User: The target is a VOC family protein from Pseudomonas.

Target sequence: MMFTHLTVGTNDLVKAHAFYNLVLPTLGYVCLASMENSAVWGGADSRFVVLKPTDGNVATVGNGVTIGFTAPTRAAVDEFHKVALQAGGVDAGAPGPRNYGPHVYSAYVRDLDGHKIVATCLNLE

Starting nanobody, numbered sequentially: QVQLQESGGGLVQAGGSLRLSCTASGRTDGIIIMGWFRQAPGKDREFVAAIIASSDVSDNAGSVKGRFTISRDNAKNTVYLQMNSLKPEDTAVYYCAAFARYYPGSPGTLSYWGQGTQVTVSS

The predicted pose of the binder on its target:
């Protein structure tokens, strides 16, 4: 396990919570905790955190940052992309093979704060 | 530009059921997500359920899974929260929310809230 967790900032935790509760279950991740200033999703090992910035300033998007989620199947990648777009995300790369590894299948979306996220299936299919 | 009208709250005994309704009016074609949030006295507002306006995709908070169901009627611009097997811990003001784009392709979204409806579950 490389990361214990990854954190992104939001300017509207209520909207971000709704978005990720609709989107992350397509990949098998569930909300593990919800608090006034943060919410946490995860599976077996890693955690994804969305929070209001602790310094009170506006959350910003990290230029060049992409947060990757493991998808169990190619169908899950397809559903992730479809649901994220329906939930108000912006298309950032349609589901399909990628040429940086064998069997890599990915879809990219920007969330409601503009963070770039990807679901990637690495399984043989 | 979006107005939300909630109804269906009230007093109910533990184990009982209620159905909340929320009707959207005004400029509703930009709505992407509708949902329910609740706030109990002395606690933070918490997520209950959300549904995508253009599809049947929905999800509920873990604390209400199996008991609460969100659904929608697009012809009436209405979402429902069916609350079954109610517990005293479900006592709260329930707020309807809608998240909408100002216009197609606009950056960001706007949030609209109802006035809230009280749900009280007696033991």
């Amino acid at each position: 396990m490389m990361f214990t967790h990854l954190t992104v900032g939001t300017n509207d935790l209520v909207k971000a919570h709704a978005f990720y509760n609709l989107v992350l279950p397509t990949l098998g991740y569930v909300c593990l905790a919800s608090m006034e200033n943060s919410a946490v999703w995860g599976g077996a090992d890693s955690r994804f955190v969305v929070l209001k910035p602790t310094d009170g300033n506006v959350a910003t998007v990290g230029n060049g940052v992409t947060i990757g989620f493991t998808a169990p199947t190619r169908a899950a990648v397809d559903e992730f992309h479809k649901v994220a777009l329906q939930a108000g995300g912006v298309d950032a790369g349609a589901p399909g093979p990628r040429n940086y590894g064998p069997h890599v299948y990915s879809a990219y979306v920007r969330d409601l704060d503009g963070h770039k996220i990807v679901a990637t299936c690495l399984n043989l299919e | 530009q979006v107005q939300l009208q909630e109804s269906g709250g009230g007093l109910v005994q533990a184990g009982g059921s209620l159905r909340l309704s929320c009707t959207a009016s005004g400029r509703t074609d930009g709505i992407i997500i509708m949902g329910w949030f609740r706030q109990a006295p002395g606690k933070d507002r918490e997520f209950v359920a959300a549904i995508i306006a253009s599809s049947d995709v929905s999800d509920n908070a873990g604390s209400v899974k199996g008991r609460f169901t969100i659904s929608r009627d697009n012809a009436k611009n209405t979402v429902y929260l069916q609350m079954n097997s109610l517990k005293p811990e479900d006592t709260a003001v329930y707020y309807c929310a809608a998240f909408a784009r100002y216009y197609p392709g606009s950056p960001g979204t706007l949030s609209y809230w109802g006035q809230g409806t009280q749900v009280t579950v007696s033991s």

All structures and outcomes here are computed predictions, untested by experiment.

What do the nanobody mutations S54→R and D59→L in CDR2, with F99→M in CDR3, do?

Model: Predicted affinity decreases sharply. In the starting design, S54 grazes target Q86, D59 rests against target N21, and F99 covers target V14 and K15. The variant cannot be placed reliably, and no single mutation can be blamed.

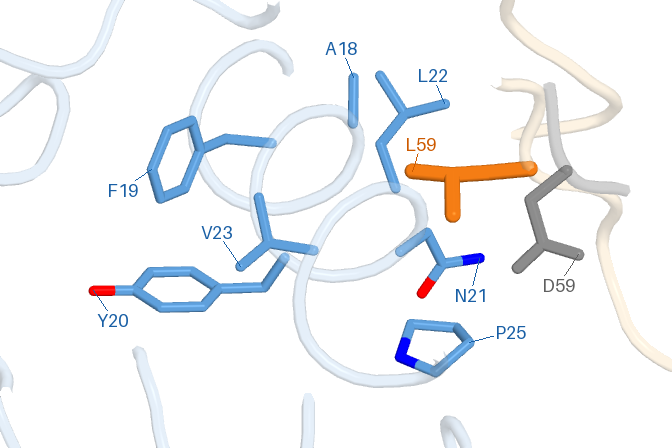
D59→L overlaid on the earlier pose near target N21 and L22, with the old side chain gray, the new orange and target residues blue. Only one of the repeated predictions is pictured each time, with dashes for its possible hydrogen bonds; only those that persist from model to model count as bonds in the text.

User: What about F99→V alone?

Model: It is a better predicted binder and becomes the incumbent. Valine keeps target K15 but gives up V14. Elsewhere, binder I33, F37 and D44 gain target A18, H17 and M35 respectively, while binder F47 loses A18 and T109 loses a backbone hydrogen bond to K15. The smaller side chain may let the interface settle differently.

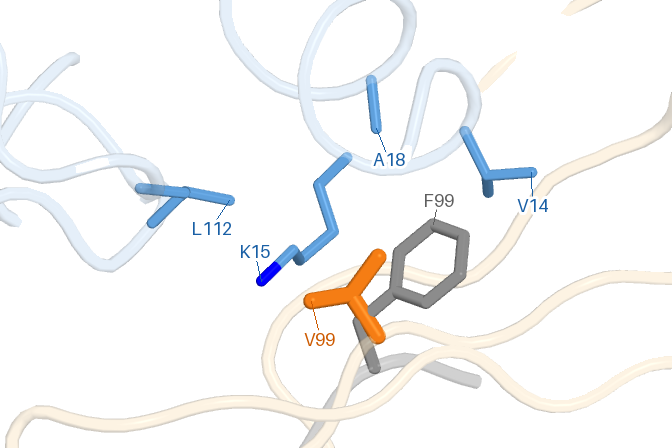
F99→V beside target V14 and K15.

User: Building on that, I32→V in CDR1, D56→G and V99→Y?

Model: The trio scores far below the incumbent. I32 lies against target A87 and G88, V99 meets target K15, and D56 has no stable partner. With the variant's position uncertain, the contacts offer no explanation.

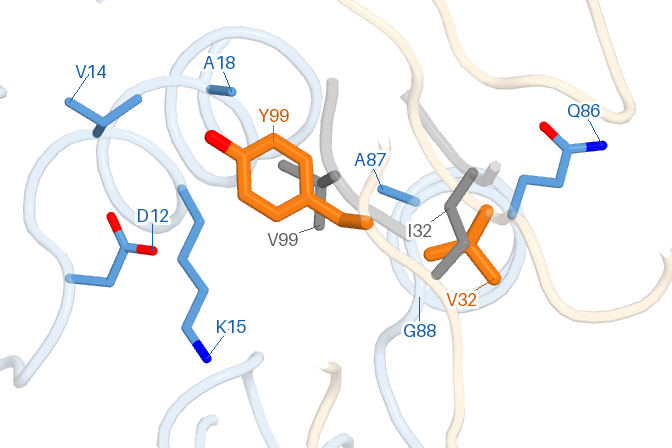
I32→V and V99→Y with target K15, A87 and G88.

User: How does S55→L in CDR2 fare?

Model: By the model, it is much less likely to bind. Serine hydrogen-bonds to target Q86, which leucine's side chain cannot do, and no dependable pose emerges. A bulky hydrophobic group probably suits this polar spot badly.

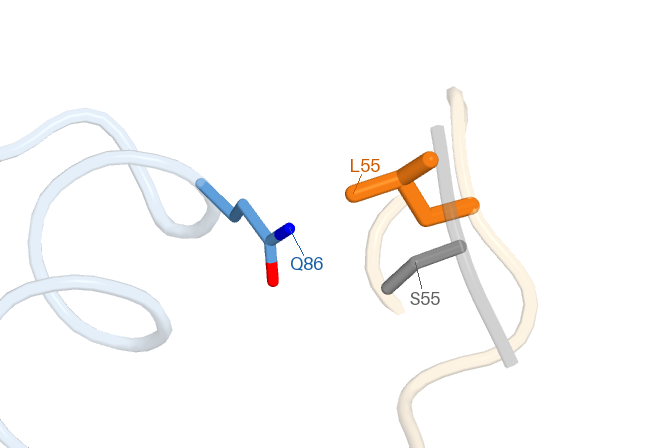
S55→L next to target Q86.

User: And A50→V, also in CDR2?

Model: It is far inferior by the score. Alanine sits against target L22, and valine touches both L22 and A18. The branched side chain may crowd this helix despite the added contact.

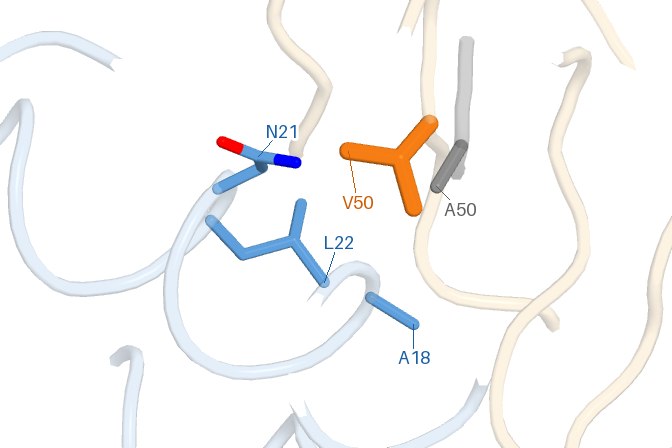
A50→V facing target A18 and L22.

User: The next round combines V99→A, R101→K and T109→S in CDR3.

Model: That makes a much poorer predicted binder, with no trustworthy placement. In the incumbent, V99 touches target K15, T109 hydrogen-bonds to it, and R101 brushes target G88. Shrinking both partners of K15 could matter, but neither change is isolated.

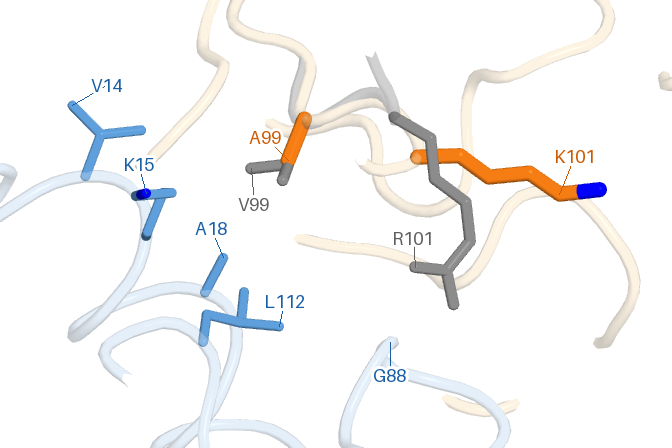
V99→A and R101→K overlaid on the earlier pose near target K15 and G88.

User: What happens with S58→T in CDR2?

Model: Predicted affinity decreases steeply. Both residues only skim target L22, and binder T109 even regains its backbone hydrogen bond to target K15. The contacts do not account for the drop.

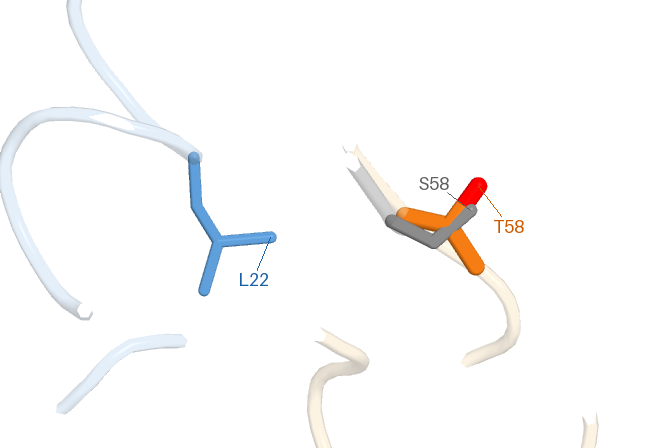
S58→T near target L22.

User: And next door, V57→F?

Model: This scores well below the incumbent, a large loss. Valine rests on target V83, and phenylalanine reaches L22 as well. The hydrophobic chemistry matches, so the ring may simply be too large.

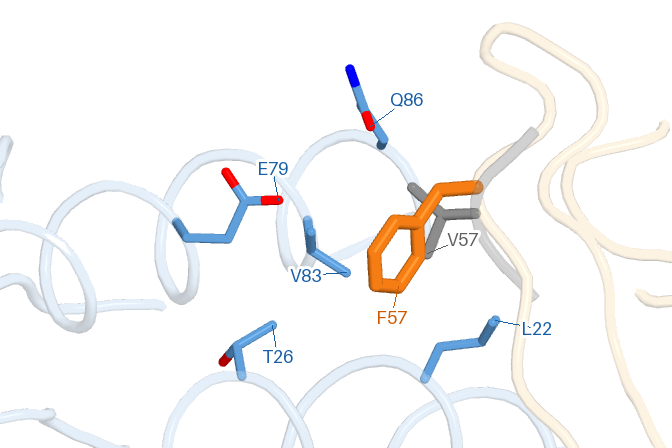
V57→F with target L22 and V83.

User: How about S55→H, with A97→P and S111→T in CDR3?

Model: The variant is inferior by the score. Histidine touches target Q86 without serine's hydrogen bond. Proline presses on target V14, which alanine only grazes, while threonine keeps the hydrogen bond to target D12 but loses V14. Binder I32 and I33 also shed contacts while A50 and T109 gain some, so the cause is unclear.

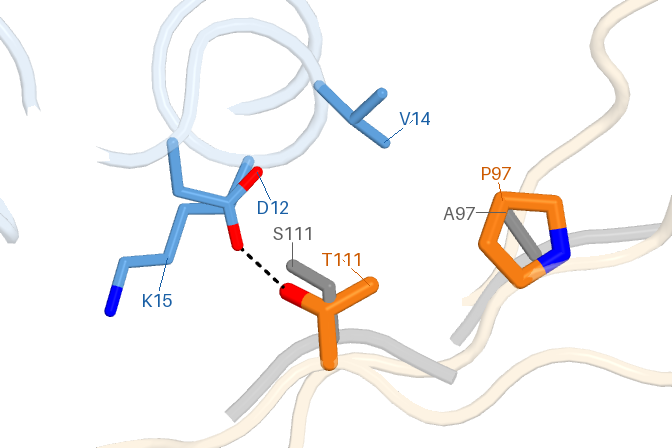
S111→T and A97→P near target D12 and V14.

User: What does S111→G do by itself?

Model: The model makes binding far less likely. Serine hydrogen-bonds to target D12 and touches V14, whereas the glycine variant has no reliable pose. Losing the hydroxyl or loosening the loop could be responsible.

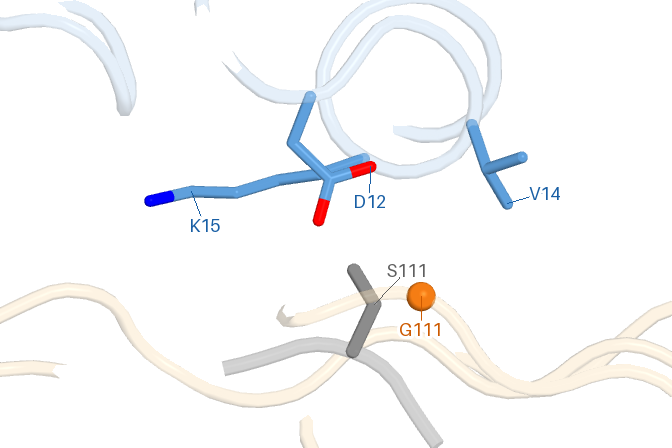
S111→G beside target D12 and V14.

User: Now I33→L in CDR1, with S54→G and S55→N?

Model: Together they give a far poorer predicted binder that cannot be positioned with confidence. I33 fits against target A18, L22 and A87, while S54 brushes target Q86 and S55 hydrogen-bonds to it. Leucine's different branching might disturb that hydrophobic fit, though either serine mutation could contribute.

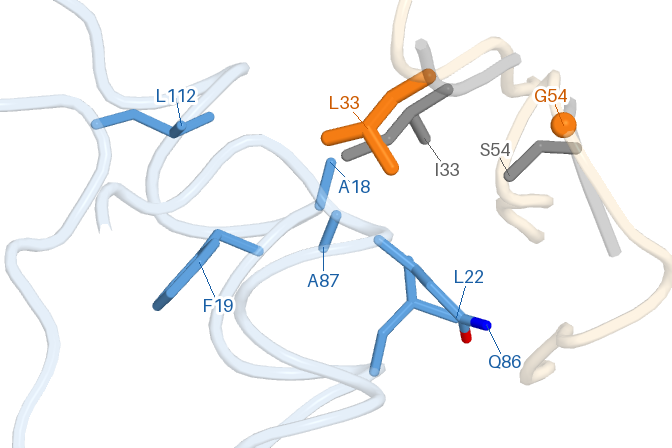
I33→L and S54→G near target L22, Q86 and A87.

User: What about S58→M?

Model: It scores far below the incumbent. Like threonine, methionine hardly reaches target L22, and binder T109 regains its backbone bond to target K15. The contacts again explain little, though both failures suggest a preference for a small residue.

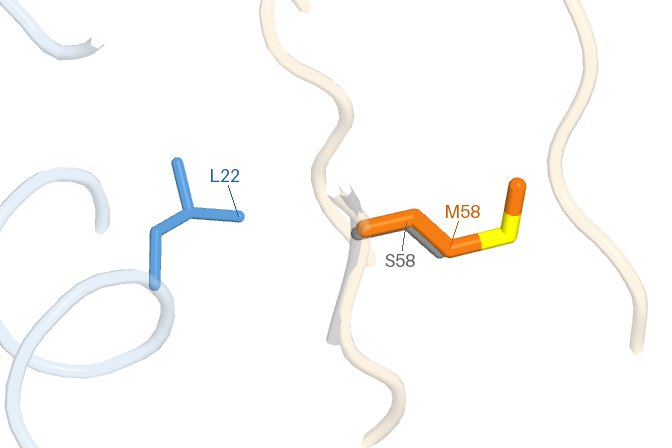
S58→M near target L22.

User: And I32→V and V99→Y, with Y102→R in CDR3?

Model: Predicted affinity increases, making this the new incumbent. V32 retains target A87 and G88, Y99 retains target K15, and position 102 has no lasting contact before or after. Binder R101 now lies against target G88 and hydrogen-bonds to the L85 backbone. Binder F47 recovers target A18, while I33, F37 and D44 lose the contacts gained with F99→V.

The same mutations at 32 and 99 fare badly alongside D56→G, so that glycine may hurt, R102 may help, or both.

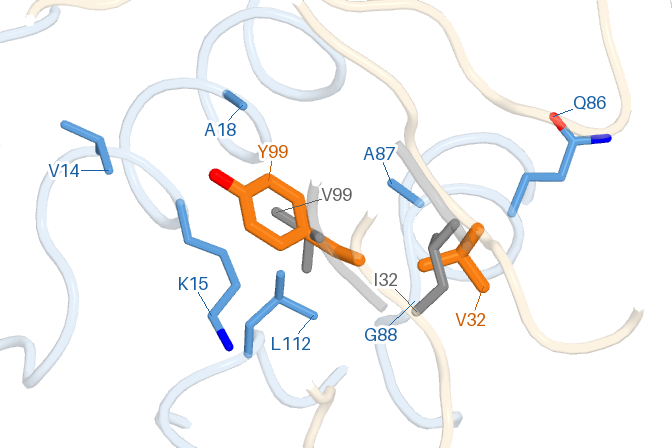
I32→V and V99→Y with target K15, A87 and G88.

User: From there, I52→L and S55→P in CDR2, plus S111→Y?

Model: By the score, this is greatly inferior, and its pose is unresolved. In the incumbent, I52 spans target L22, Q86 and A87, while S55 now only skims Q86, and S111 only skims target D12 and K15. Altered branching, proline's rigidity or tyrosine's bulk could each be responsible.

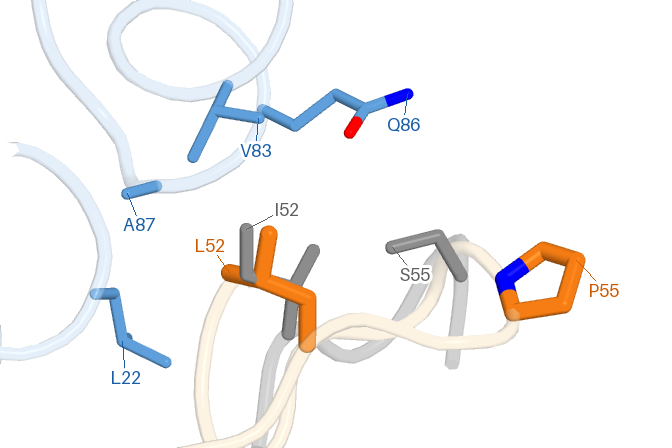
I52→L and S55→P overlaid on the earlier pose near target L22, Q86 and A87.

User: And I33→L with P107→S and S111→N?

Model: Predicted affinity decreases greatly, with no credible placement. I33 contacts target L22 and A87, P107 in CDR3 grazes target V90, and S111 has only its faint contacts. Both variants containing I33→L fare badly, but it never appears alone.

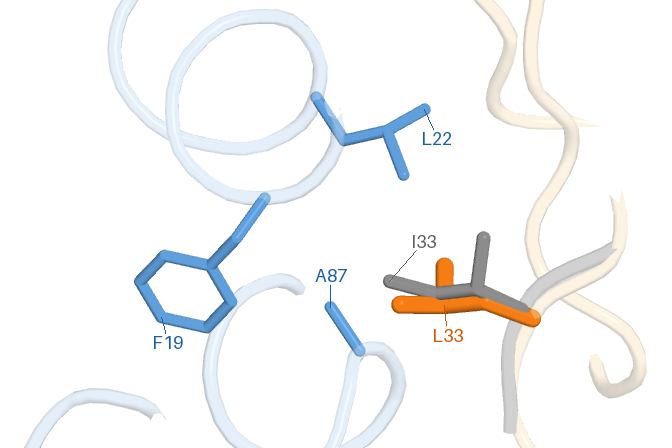
I33→L overlaid on the earlier pose near target L22 and A87.

User: Which design comes out best, and what does this target want?

Model: The best carries I32→V, F99→Y and Y102→R. It scores far above the start, with a confidently modelled interface.

Final sequence: QVQLQESGGGLVQAGGSLRLSCTASGRTDGIVIMGWFRQAPGKDREFVAAIIASSDVSDNAGSVKGRFTISRDNAKNTVYLQMNSLKPEDTAVYYCAAYARRYPGSPGTLSYWGQGTQVTVSS

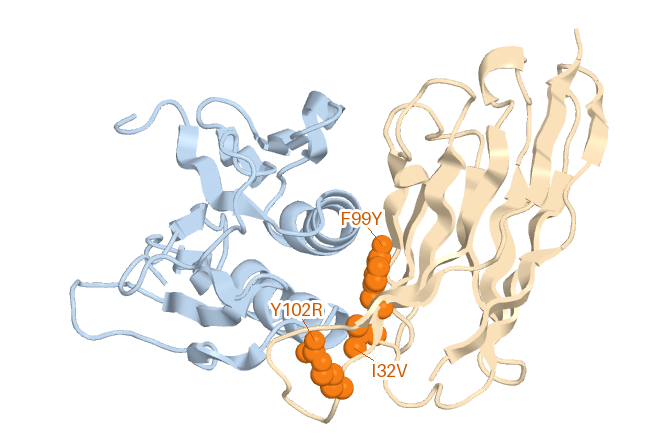
The final complex, with the target pale blue, the binder pale orange and side chains that differ from the start as orange spheres.

The predictions favor compact hydrophobic side chains at binder 32, 33, 50, 52 and 57, covering target L22, V83 and Q86 to G88. Framework aromatics F37, F47 and W113 meet the helix running from target V14 to N21. Target K15 takes valine or tyrosine at binder 99, depending on the accompanying mutations, and hydrogen bonds from T109. Binder R101 donates hydrogen bonds to the target backbone at L85, G88 and G89.

The predictions also favor keeping serine at binder 55, 58 and 111, although their final contacts are faint. They disfavor valine at 50, phenylalanine at 57, leucine at 55, threonine or methionine at 58, and glycine at 111, each of which causes a large drop on its own.